# Fitting a helical minibinder to the loops of a PAAR domain-containing protein

A binding site made of loops poses a mixed chemical problem. On this PAAR domain-containing protein from Gammaproteobacteria, tyrosines and leucines lie among lysines, glutamines and exposed backbone. A binder has to cover nonpolar surface while compensating any polar groups that it cuts off from water.

Target sequence: MSNKAVIRLNDTMDHGGKVITAIDGYVYQGIPVAGKGDLVVCPKCEDTFPIVEGSESLKYQGRQITLEGMCTACGAKLITSQKKLLA

Starting minibinder, 90 residues: GEEEELEKKAKKKWAKLMDMVNKELKGEADEDDVKEAEDLAGKGELMKAGNKVIQILKKVGNEKAQDKLMPTIAKFMDIVAELEEVKASD

Backbone model:
């Protein structure tokens, strides 16, 4: 199976930086899960960008759930801090 | 002890989760998939069982069911992650 770990608030990226918004109401180990459209701050690109990818098959309140390796608008790839909650 | 309390919590939450699966996905979920999730839970593979339920939700594609079940799945997975940490610290 090719299941990928979900991305959460404060997860980092291969550009550095971190996820700074997340989906209200979907929390794992005290940290809310991120989705398409959530914002990252990228020190390499010196700006804030949206996450532009998410699961086409798993949504919460209309938001696609974002998984490890998915991209932001600046081309950064998201890095998960946990390997147990997969989607 | 703490391990026994977490096991009780996990079993209670799993039972609640599977009741919700049967209610919210009645007639939609593949019965073999549901059986596989129950078999995983019965083996004590609780993390895999919870992730199997997520795969069932993805396959069915019922957004209302996803909205109703995802918080409960996350709470179950949180309890299981705590249980695994307690076992690993022994």
């Amino acid at each position: 199976m090719s299941n990928k770990a979900v991305i959460r608030l404060n997860d980092t990226m291969d550009h550095g930086g971190k996820v700074i918004t997340a989906i209200d109401g979907y929390v794992y180990q005290g940290i809310p899960v991120a989705g398409k459209g959530d914002l990252v701050v990228c020190p390499k690109c010196e700006d804030t960008f949206p996450i532009v990818e998410g699961s086409e098959s798993l949504k919460y309140q209309g938001r696609q759930i974002t998984l490890e390796g998915m991209c932001t608008a600046c081309g950064a790839k998201l890095i998960t801090s946990q390997k147990k909650l997969l989607a | 002890g703490e391990e026994e309390e977490l096991e009780k919590k996990a079993k209670k939450k799993w039972a609640k989760l599977m009741d919700m699966v049967n209610k919210e996905l009645k007639g939609e979920a593949d019965e073999d998939d549901v059986k596989e999730a129950e078999d995983l839970a019965g083996k004590g593979e609780l993390m895999k069982a919870g992730n199997k339920v997520i795969q069932i939700l993805k396959k069915v594609g019922n957004e209302k069911a996803q909205d109703k079940l995802m918080p409960t799945i996350a709470k179950f997975m949180d309890i299981v992650a705590e249980l695994e940490e307690v076992k690993a610290s022994d």

Every structure and binding outcome described here was computed, and none was measured in an assay. Each mutant was made from the best design so far, called the incumbent, and compared with it.

## Helix 4 and the target's polar side chains

The mutation A81L, in the binder's helix 4, was predicted to diminish binding. Alanine had only grazed the target's Y28, Q29 and K84, whereas leucine rested against Q29 and K84. The added contact did not explain the loss, though a bulky nonpolar group may have been a poor match for these polar neighbors.

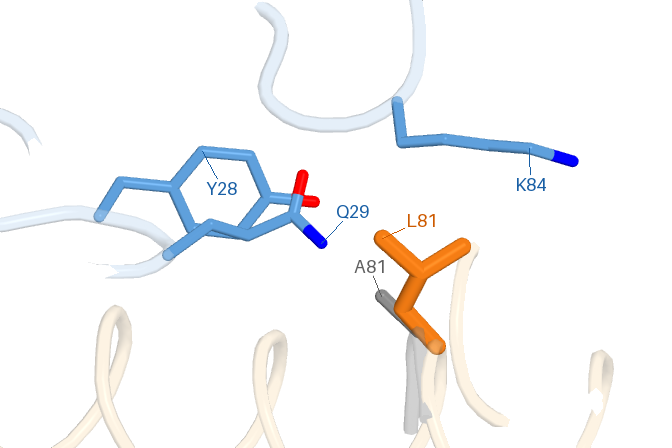
A81L beside target Y28, Q29 and K84, with the old side chain in gray, the new one in orange and target residues in blue. In every panel, a dashed line is a polar contact in that particular model; the description keeps to bonds found in a majority of the models.

E63K was computed to be unfavorable. The binder's glutamate had formed a salt bridge with target K59, and lysine put a positive charge near that same residue. Exchanging attraction for repulsion was the likely cost, and the starting design remained the incumbent.

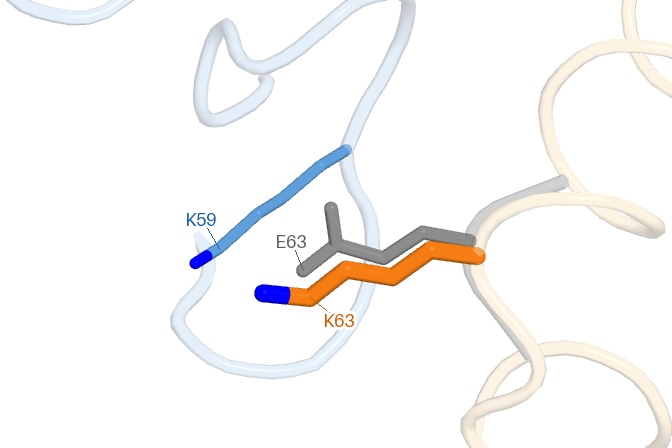
E63K with target K59.

D78T was predicted to boost binding greatly. Aspartate had lain against target Q29, and threonine kept that contact while adding a hydrogen bond to the Q29 backbone. The binder's A81 also settled against Q29. Threonine's hydroxyl can donate a hydrogen bond, which a charged aspartate cannot, and a neutral group is cheaper to remove from water. Either property may have helped. This mutant became the incumbent.

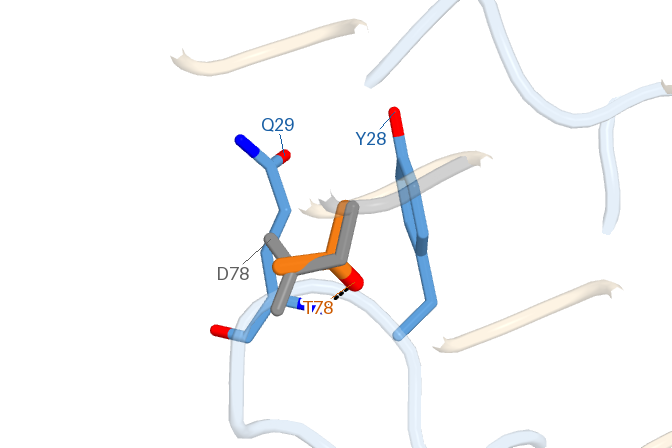
D78T near target Y28 and Q29.

## Around target K84 and the binder's C-terminus

M47V, in helix 3, was computed to be highly favorable. Both methionine and valine touched target K84, so the position's own contacts did not account for the gain. Elsewhere, binder M70 gained contact with target I65, and binder M77 and E84 packed against target K84. The compact valine may have let helix 4 sit more snugly. M47V was carried forward with D78T.

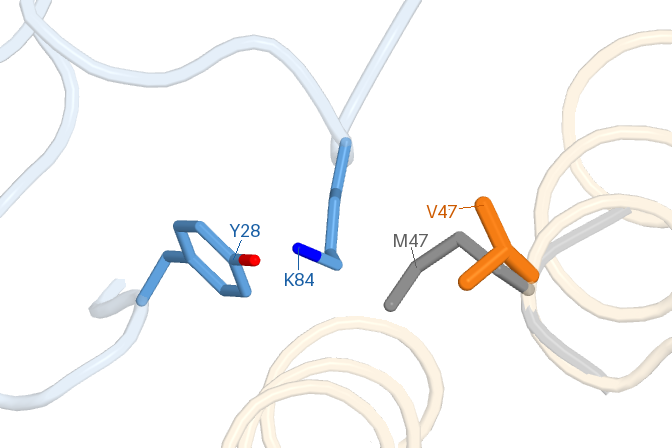
M47V alongside target Y28 and K84.

D90N left predicted binding essentially unchanged and was not kept. The binder's terminal residue lay in a loop and made no lasting contact with the target as either acid or amide, which probably made its charge unimportant.

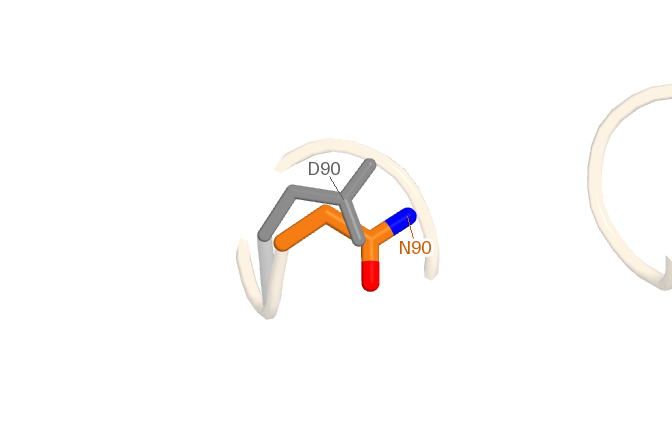
D90N, with no target residue near enough to be drawn.

The helix 4 mutation E85D was computed to be neutral. Glutamate had brushed target Q29, and the shorter aspartate brushed target K84 instead. One marginal contact replaced another, and the incumbent stood.

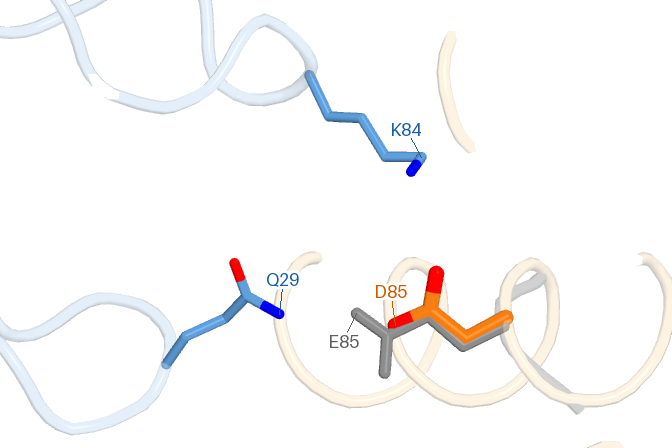
E85D with target Q29 and K84.

## The target's tyrosines and leucines

For M77Q, the prediction was sharply diminished binding. This helix 4 methionine had nestled against target Y28, K84 and L85. Glutamine retained only Y28, and binder E84 also lost its packing against target K84. Although similar in length to methionine, glutamine ends in a polar amide, which presumably suited the aromatic ring and aliphatic chains poorly.

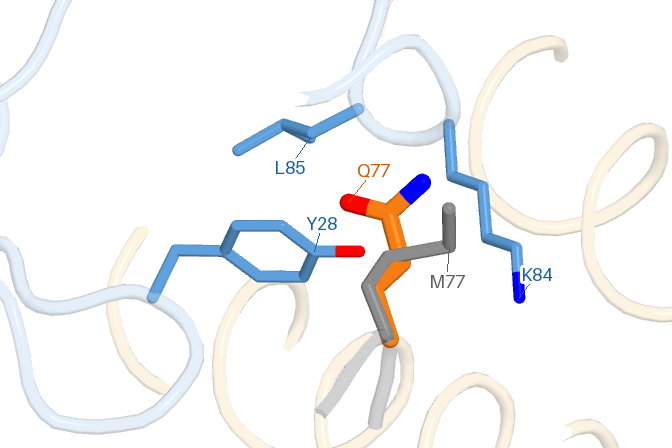
M77Q among target Y28, K84 and L85.

M70E, on the same helix, was computed to be strongly unfavorable. In the incumbent, methionine had contacted target Y26, L58, Y60 and I65. The mutant could not be placed reliably on the target, so its contacts were unknown. A plausible cause was the cost of burying a carboxylate among largely nonpolar side chains.

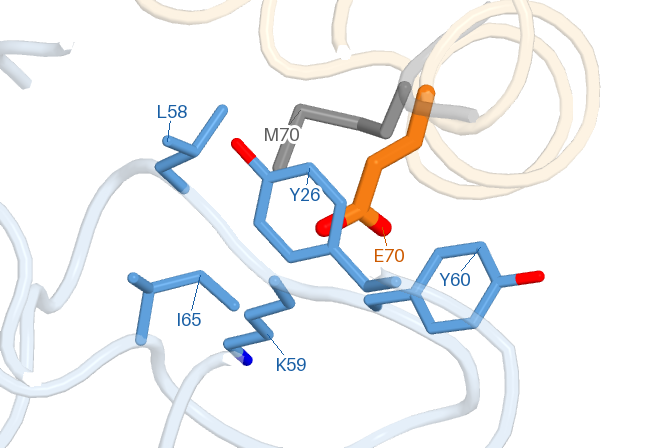
M70E laid onto the earlier design's pose, with target Y26, L58, K59, Y60 and I65.

K58L, in helix 3, was predicted to diminish binding severely. The binder's lysine had lain along target S57, L58 and A87 and hydrogen-bonded to the backbone of A87, the end of the target chain. No dependable arrangement emerged for the leucine mutant. Leucine offers hydrocarbon but lacks lysine's reach and charged amino group, so the loss of that polar anchor may have been responsible.

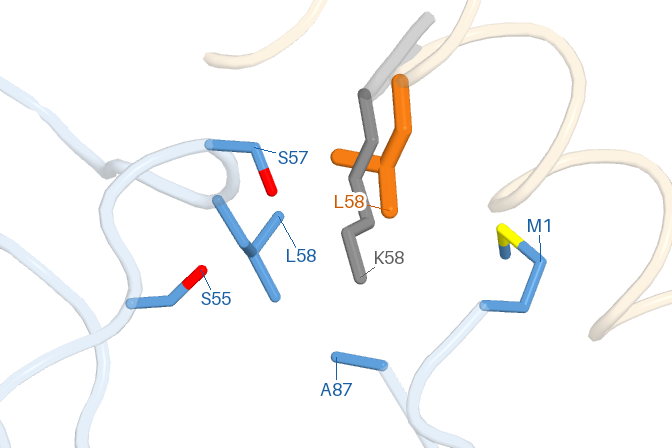
Binder mutation K58L with target M1, S55, S57, L58 and A87.

A74M, in helix 4, was predicted to boost binding. Alanine had reached only target Y26, while methionine extended to V27, Y28 and L85 as well. Neighboring contacts shifted: binder D67 gained target Y60 and binder P71 gained target Y26, while binder I54 lost target L58 and binder M70 lost target Y60 and I65. The flexible side chain apparently covered enough nonpolar surface to outweigh those losses. A74M joined M47V+D78T in the incumbent.

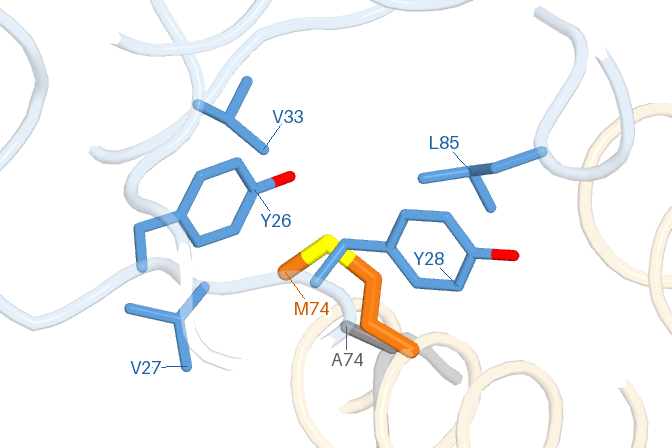
A74M among target Y26, V27, Y28, V33 and L85.

With I54V, computed binding stayed about level. Both side chains at this helix 3 position touched target A87, suggesting that isoleucine's extra carbon contributed little here. The incumbent kept isoleucine.

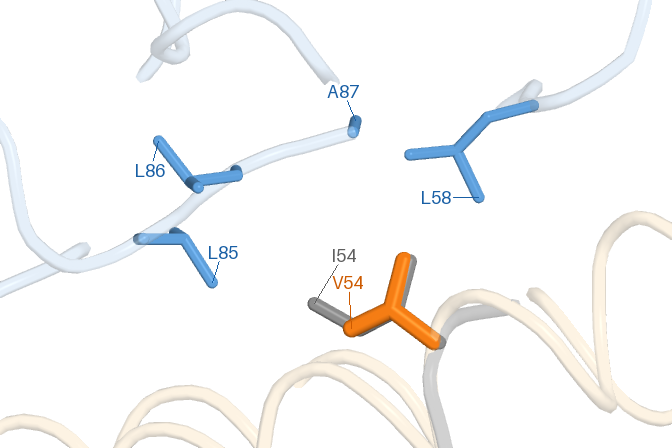
I54V near target L58, L85, L86 and A87.

## The acidic flanks of helix 4

E85D, now made in the incumbent carrying M74, was again computed to be neutral. Glutamate had no persistent target partner, and aspartate only skimmed target K84, so the position seemed to lie at the fringe of the site.

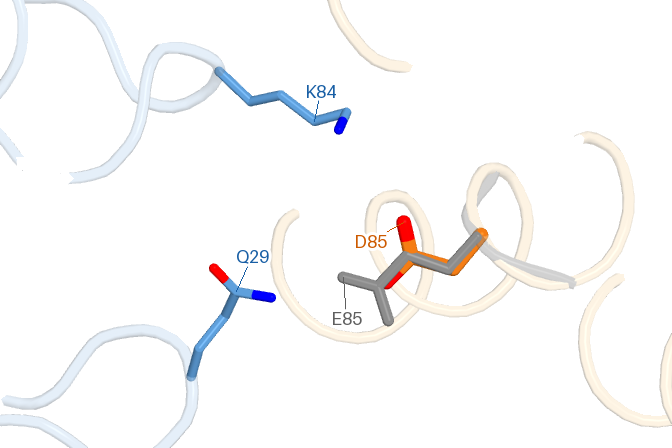
E85D in the M74 background, with target Q29 and K84.

E63H was predicted neither to boost nor to diminish binding appreciably. The salt bridge to target K59 gave way to histidine packing against that lysine. Read alongside E63K, which was made in an earlier background, this suggested that the salt bridge was replaceable but a full positive charge was unwelcome. Glutamate stayed.

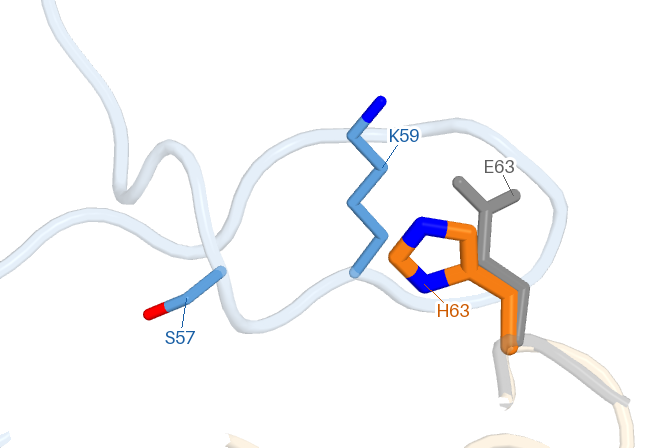
E63H beside target S57 and K59.

E84D made little difference to predicted binding and was not adopted. Aspartate preserved both the packing and the salt bridge with target K84, which binder A81 now also touched. A long, flexible lysine could probably meet an acid of either length.

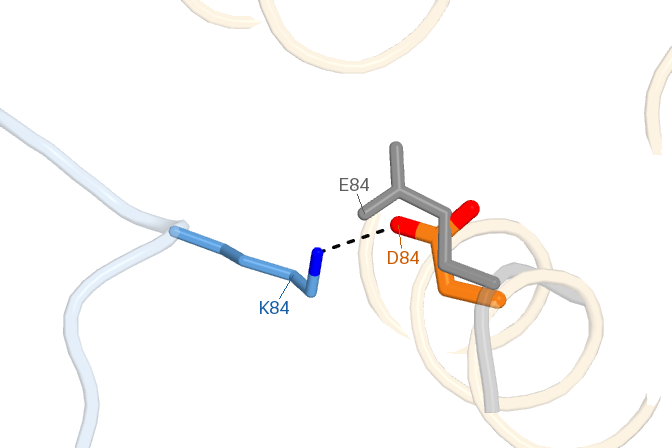
Binder mutation E84D with target K84.

## Helix 3 and the target's N-terminus

Q55S was computed to be about neutral. The binder's glutamine had hydrogen-bonded to target N3, whereas serine held no stable contact. The bond may have been worth little because water can satisfy exposed polar groups just as well.

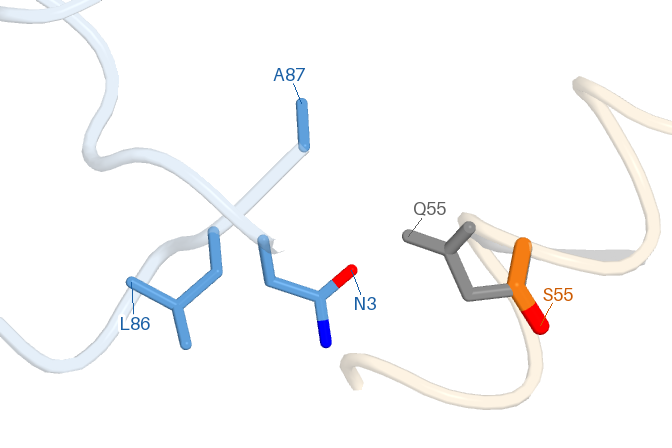
Q55S with target N3, L86 and A87.

Q55L left predicted binding much as it was. Leucine gave up the hydrogen bond to target N3 and leaned against target M1 instead. Since serine had fared similarly with neither contact, both were probably dispensable, and glutamine was retained.

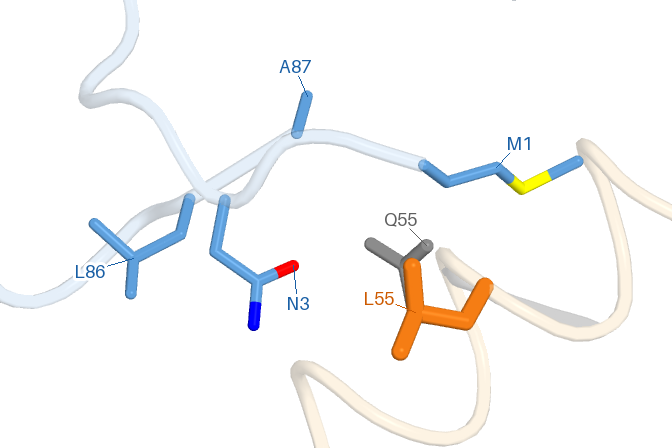
Q55L with target M1, N3, L86 and A87.

## The interface as a whole

The best design was M47V+A74M+D78T. It was computed to be far more favorable than the start, and its interface was predicted with confidence.

Final sequence: GEEEELEKKAKKKWAKLMDMVNKELKGEADEDDVKEAEDLAGKGELVKAGNKVIQILKKVGNEKAQDKLMPTIMKFMTIVAELEEVKASD

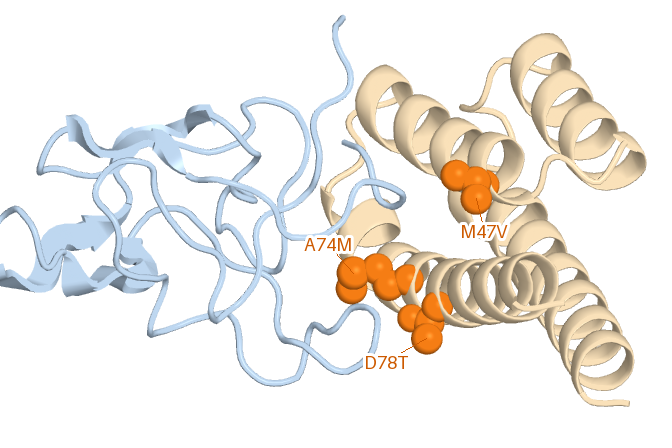
The whole final complex, with the target in pale blue, the binder in pale orange and side chains that differ from the start as orange spheres.

The predictions favored a nonpolar stripe along binder helix 4, with methionines at 70, 74 and 77 covering target Y26, Y28, L58 and L85. Around it, they favored a compact valine at binder position 47 and side chains able to bond to target backbone: threonine at 78 for Q29 and lysine at 58 for A87. Binder N51, Q66 and D67 also bonded to target backbone in the models, although no mutant tested them.

The edges were more forgiving. Binder position 84 accepted either acid and 63 accepted glutamate or histidine, while the changes tried at 54, 55, 85 and 90 scarcely mattered. The predictions argued against a charge at 70, a polar amide at 77, leucine at 58 or 81, and a lysine at 63 facing target K59.